Side-chain swaps in a minibinder against cysteine dioxygenase

The target is a cysteine dioxygenase from Actinomycetes, a member of a family of iron enzymes that oxidize cysteine.

Target sequence: MNPTPIDTTALAELGASERPFRPEECADRARRAAAFVDTAALDRSGPGSYLLLWRNDNSEAWLNTWWQSRDTGYHDHQGSCVGVHVIEGAAWQEGLPVGGPRRARRYGPGESFSFPGSGVHRMDHDAGAVTVHVYSPPIEAIGHYEIVDGELHRTAGPPDEGSPASPRLLDALNSIGR

The binder is a helical minibinder of 69 residues.

Starting sequence: MTAFEKILKILKKGADYLAMNKVANILLQNGLDKKLMRKAFLAIKKMHGKKILDKFVDLLDAQYIHSQQ

The site spans a strand surface on the target (Y50, L51, L52, W62), a pocket lined by H75, H77, Y135 and I142, and a helix running from R168 to I176. The binder lays its second helix along the strand edge, its third against the target helix, and its fourth across the strands toward the pocket.

All structures and binding effects here come from computation, and none has been measured. Each mutant is compared with the template, the best design up to that point. Swaps are always in the binder.

The first mutant, Q68I/Q69N, is predicted to weaken binding. At the binder's C-terminal end, I68 keeps the glutamine's packing on target I142 and its backbone hydrogen bond to H144, and adds contact with P158. N69 retains the hydrogen bonds to target R70, H75, H77 and Y135 but no longer packs against the two histidines. Binder I65 also loses target E140. Asparagine is one methylene shorter than glutamine and may fill the pocket less well, though either swap could be responsible. The starting design remains the template.

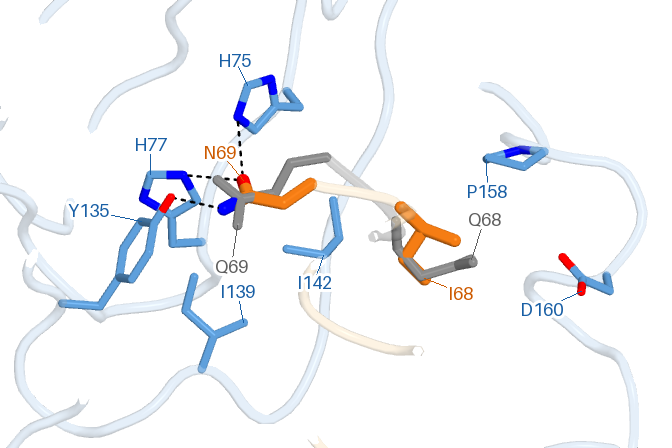
Q68I/Q69N near target H75, H77, Y135 and I142, with old side chains in gray, new ones in orange and target residues in blue. Dashes in these pictures mark polar contacts in a single prediction; the text goes by what most predictions agree on, which may be fewer bonds.

L32F/F41W comes out ahead in the prediction. In the third helix, F41 lies against target A172, L173 and I176, and the larger tryptophan extends this to L169. In the preceding loop, L32 only grazes target S163, and F32 finds no lasting partner. Binder M37, R38 and V57 pick up target L169, I176 and L173 respectively, while V57 leaves R168 and A172, and binder D58 loses its salt bridge to R168. Fuller coverage of the nonpolar helix face is a plausible explanation, but the swaps are not tested apart. Both enter the template.

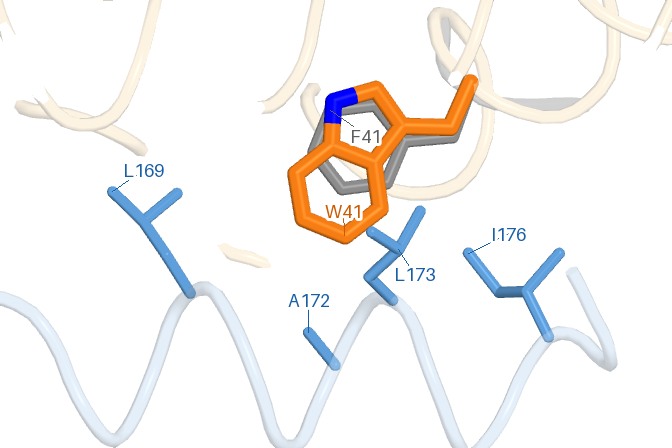
F41W beside target L169, A172, L173 and I176.

L42K is predicted to be neutral. The leucine, in the third helix, rests on target I176, whereas lysine hardly reaches it, and binder V57 loses target L173. These peripheral contacts seem to count for little. The template keeps L42.

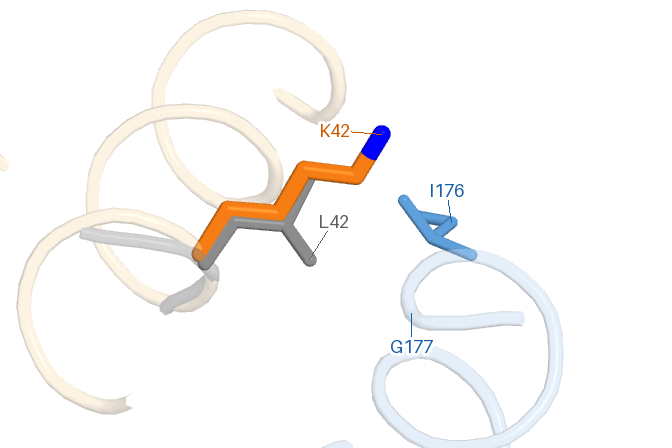
L42K beside target I176 and G177.

Q63M is predicted to stabilize the complex. In the template, this fourth-helix glutamine packs only on target W62, while methionine lies against both Y50 and W62. Binder Y64 also gains target A165, and binder Q69 gains packing on H77. A flexible nonpolar chain probably suits these aromatic rings better than an amide, which is costly to bury without a hydrogen-bond partner. M63 is carried forward.

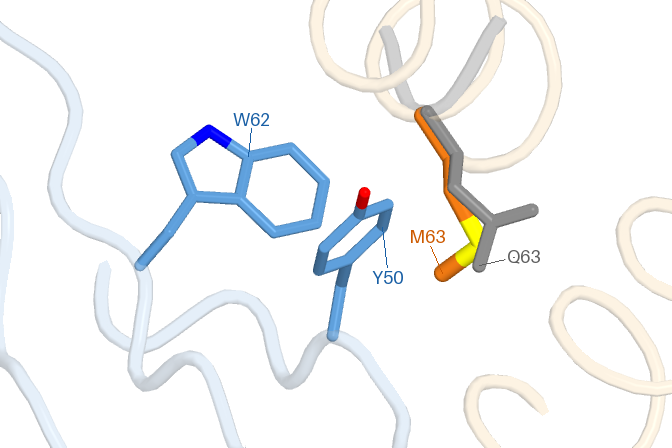
Q63M with target Y50 and W62.

L59F/S67T underperforms in silico. Both positions are in the fourth helix. F59 packs on target L52 as the leucine does, and T67 settles on Y50, which the serine only brushes along with R70. The losses are in the second helix: binder Y17 leaves target I6, L18 leaves L51, and Q29 gives up its hydrogen bond to the G48 backbone. Added bulk at one or both positions may nudge that helix out of place. Neither swap is kept.

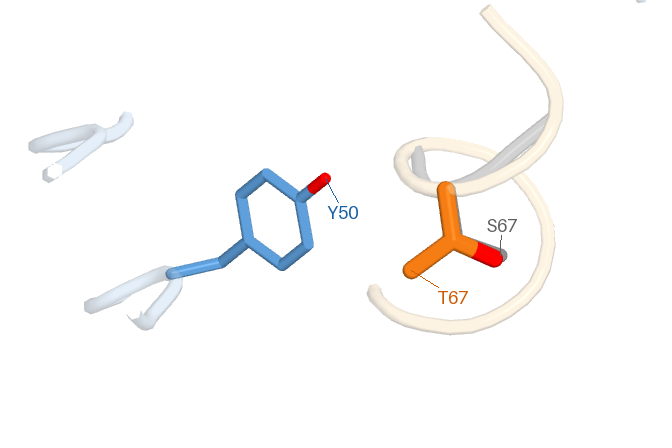
S67T next to target Y50.

Y17H is predicted to strengthen binding. Histidine preserves this second-helix position's packing on target L52 and its hydrogen bond to the L52 backbone, but drops the tyrosine's contacts with I6 and T8. Binder D61 also loses a hydrogen bond to target S166, though it holds one to that residue's backbone. The contacts do not explain the gain, but they suggest that reaching I6 and T8 from here is unnecessary. H17 joins the template.

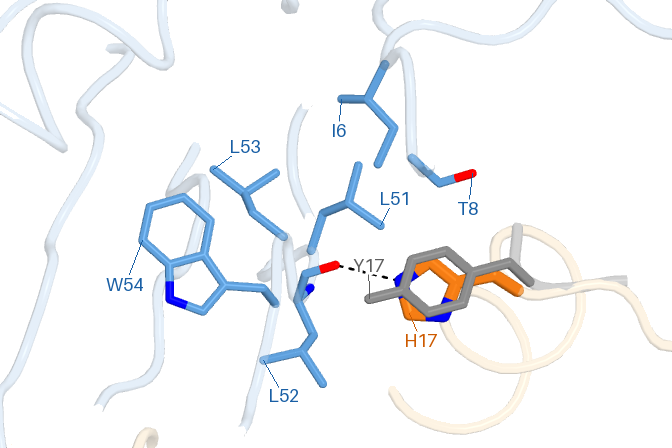
Y17H among target I6, T8, L51 and L52.

Q68M leaves predicted binding about the same. Like glutamine, methionine packs on target I142 and makes the backbone hydrogen bond to H144, an interaction that needs no particular side chain. Binder F32 and Y64 gain contacts with target P164, and D61 regains its bond to S166, without a clear benefit. Q68 stays.

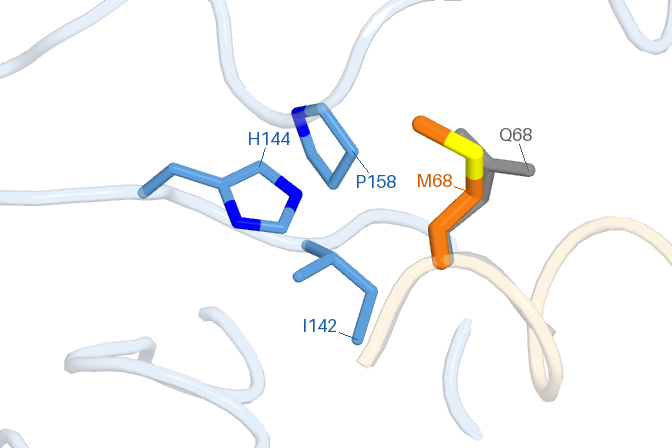
Q68M near target I142, H144 and P158.

D61H/A62W comes out level in the prediction. In the fourth helix, H61 exchanges the aspartate's bond to the target S166 backbone and its packing on L169 for contact with L170. The new tryptophan covers target R55 and W62, as the alanine does, and also reaches L52. The pose shifts: binder F32 meets target P164 and A165, M37 moves from L169 to L173, and L60 loses L169. Gains and losses may offset each other, and the template is unchanged.

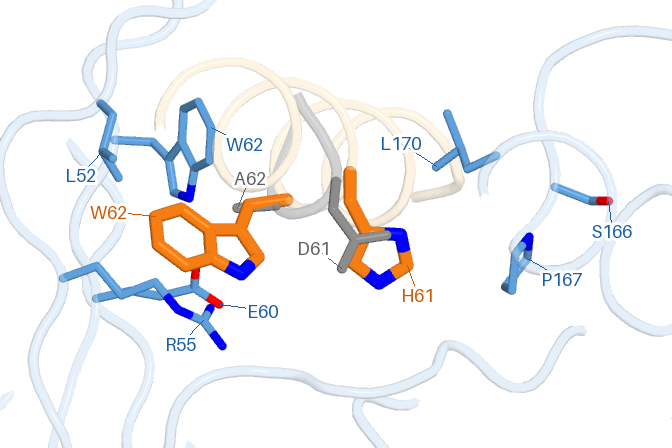
D61H/A62W with target L52, R55, W62, S166 and L170.

For L18F/W41I, the predicted effect is neutral. F18, in the second helix, keeps target P5 and L51 and trades T4 for I6. I41 holds target L173 and I176 but falls short of L169 and A172. Unless F18 compensates, the tryptophan's wider reach is dispensable here, which cautions against crediting W41 alone for the earlier gain. L18 and W41 remain.

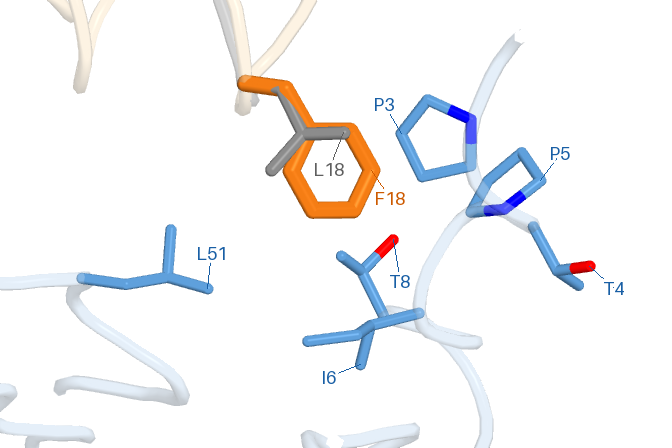
L18F near target T4, P5, I6 and L51.

V57A performs on a par with the template in silico. This fourth-helix valine only skims target L173, and alanine makes no stable contact. Binder M37 loses target L169 and binder Q69 loses its packing on H77, with no evident penalty. Position 57 appears marginal in this pose, and the valine is retained.

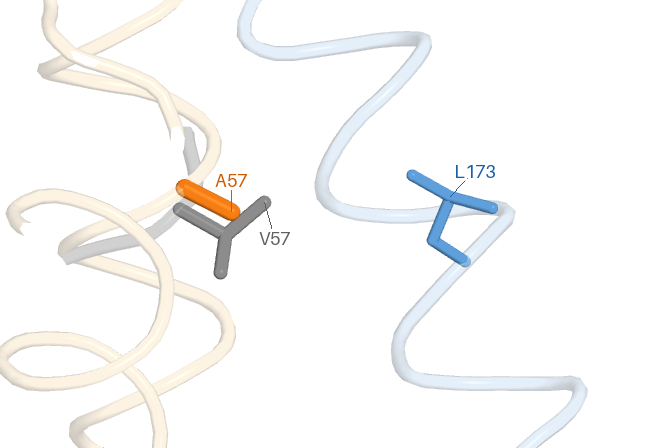
V57A opposite target L173.

M63L is predicted to neither strengthen nor weaken binding. Leucine packs on target Y50 and W62 just as methionine does, and binder M37 gains target L173. This suggests that the advantage over glutamine comes from a medium-sized nonpolar side chain, with no special need for sulfur. The template keeps M63.

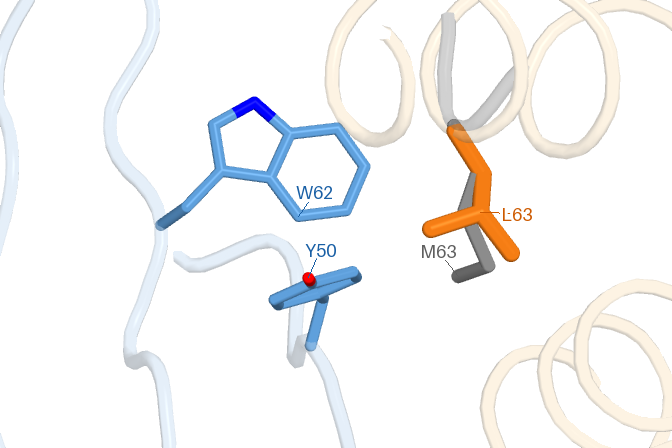
M63L with target Y50 and W62.

R38F/L42I makes little difference to the modelled complex. Both original third-helix residues pack on target I176. F38 has no persistent contact, I42 is only just in reach of I176, and binder L18 loses target L51. W41 also covers I176, which may make its neighbours there expendable. Neither swap is adopted.

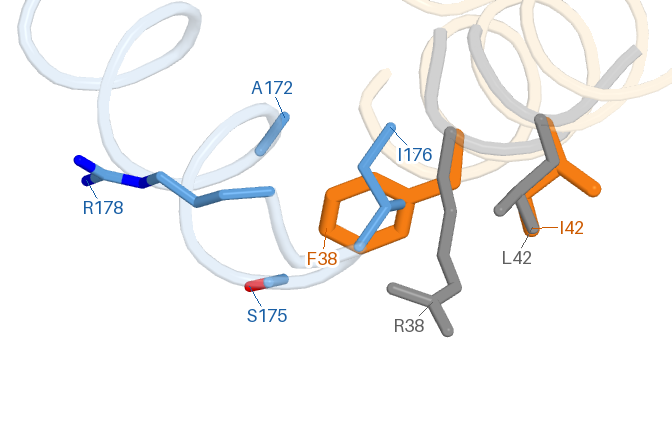
R38F/L42I near target A172, S175, I176 and R178.

L28R is predicted to be neutral. Arginine keeps the second-helix leucine's packing on target Y50 and adds a hydrogen bond to the G48 backbone. Its aliphatic stem can stand in for leucine, while the new bond may do little more than replace one to water. L28 stays.

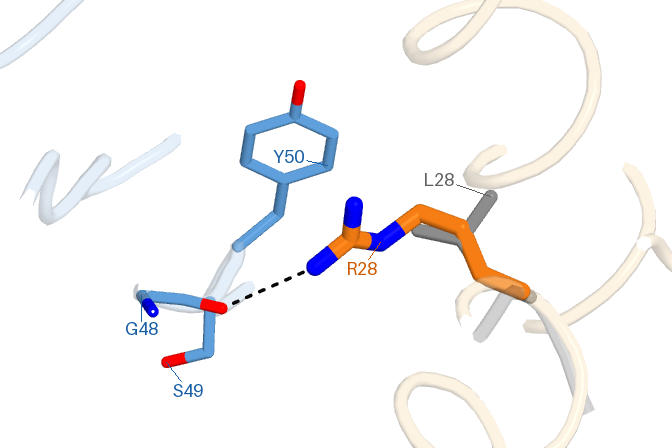
L28R beside target G48, S49 and Y50.

H17W/L42F comes out about even in the prediction. Tryptophan, which like histidine can donate a hydrogen bond from a ring NH, bonds to the target L52 backbone and packs on that residue. F42 takes over the leucine's contact with target I176. Neither larger ring finds a new partner, and the tolerance of W17 argues against small size as the whole reason for histidine's advantage over tyrosine. The template is unchanged.

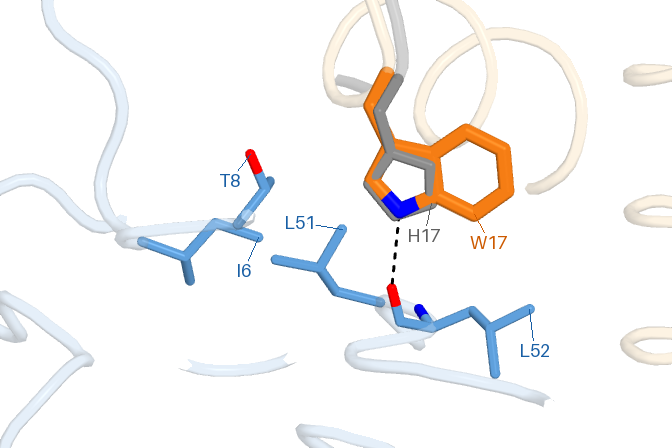
H17W near target I6, T8, L51 and L52.

With K34I, predicted binding is essentially unaltered. The third-helix lysine only grazes target D171 and A172, and isoleucine only grazes A172. The lysine forms no salt bridge with D171, so its charge probably contributes little to the interface. K34 is kept.

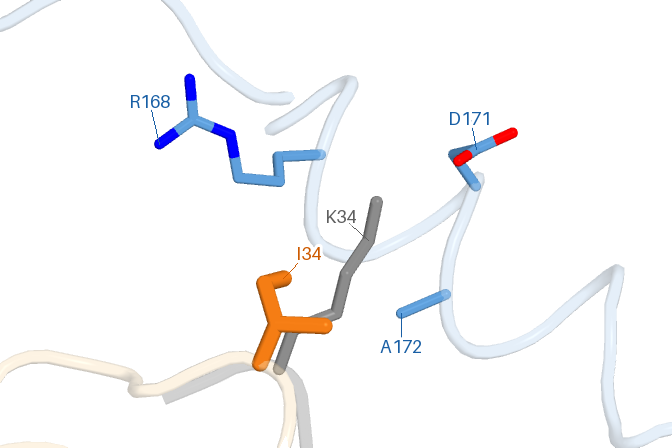
K34I near target R168, D171 and A172.

A62M/Q69M ties with the template in silico. M62 adds target L52 to the alanine's contacts with R55 and W62. In the pocket, M69 loses the glutamine's hydrogen bonds to target H75, H77 and Y135, but still packs on them and on I142, keeps the backbone bond to R70, and reaches I139. The asparagine mutant kept those hydrogen bonds, lost packing and fell behind, so filling the pocket may matter more than bonding within it. Both mutants carry another swap, which leaves this tentative. Neither methionine is carried forward.

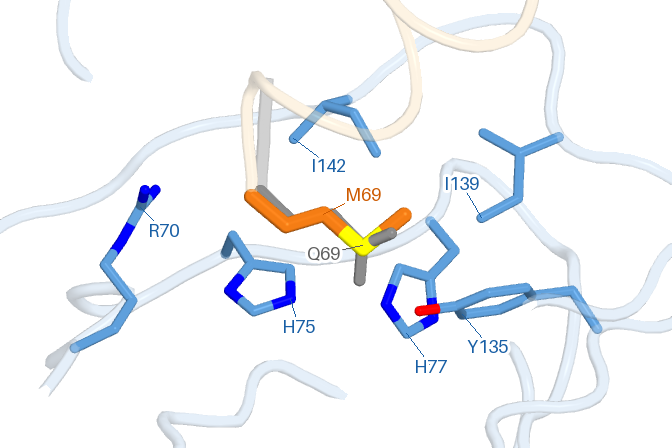
Q69M among target R70, H75, H77, Y135, I139 and I142.

The best design overall is Y17H/L32F/F41W/Q63M. It far outperforms the starting design in silico, and its interface is predicted with confidence.

Final sequence: MTAFEKILKILKKGADHLAMNKVANILLQNGFDKKLMRKAWLAIKKMHGKKILDKFVDLLDAMYIHSQQ

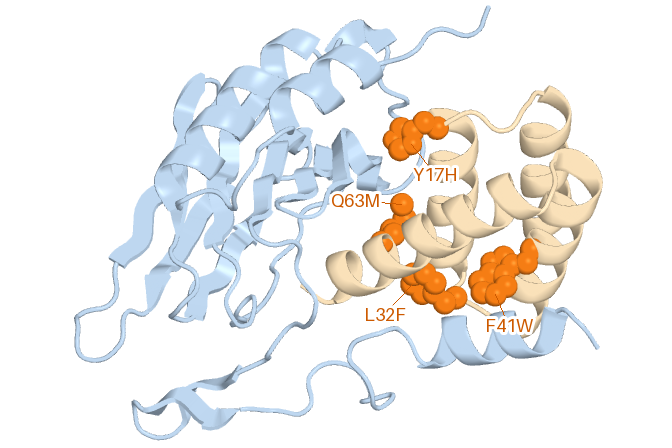
The final complex, with the target in pale blue, the binder in pale orange and the side chains that differ from the start as orange spheres.

Against this target, the predictions favor a medium-sized nonpolar residue, methionine or leucine, at binder position 63, where it meets target Y50 and W62. Along the strand edge they favor histidine over tyrosine at 17, with tryptophan apparently tolerated. Binder N21, N25 and Q29 supply further hydrogen bonds to the target backbone, and binder H66 packs on target Y50, W62 and Y135 while bonding to N64, although none of these is varied. Position 69 seems to want a side chain long enough to pack on target H75 and H77, such as glutamine or methionine. The target helix from L169 to I176 suits nonpolar cover from position 41, where tryptophan is favored in combination with F32 and isoleucine appears acceptable.

The predictions argue against returning to glutamine at 63 or tyrosine at 17, and against the pairs Q68I/Q69N and L59F/S67T. The swaps tried at 28, 34, 38, 42 and 57 make little difference, and extra reach from 62 brings no evident reward, so an added contact is not enough by itself to improve predicted binding.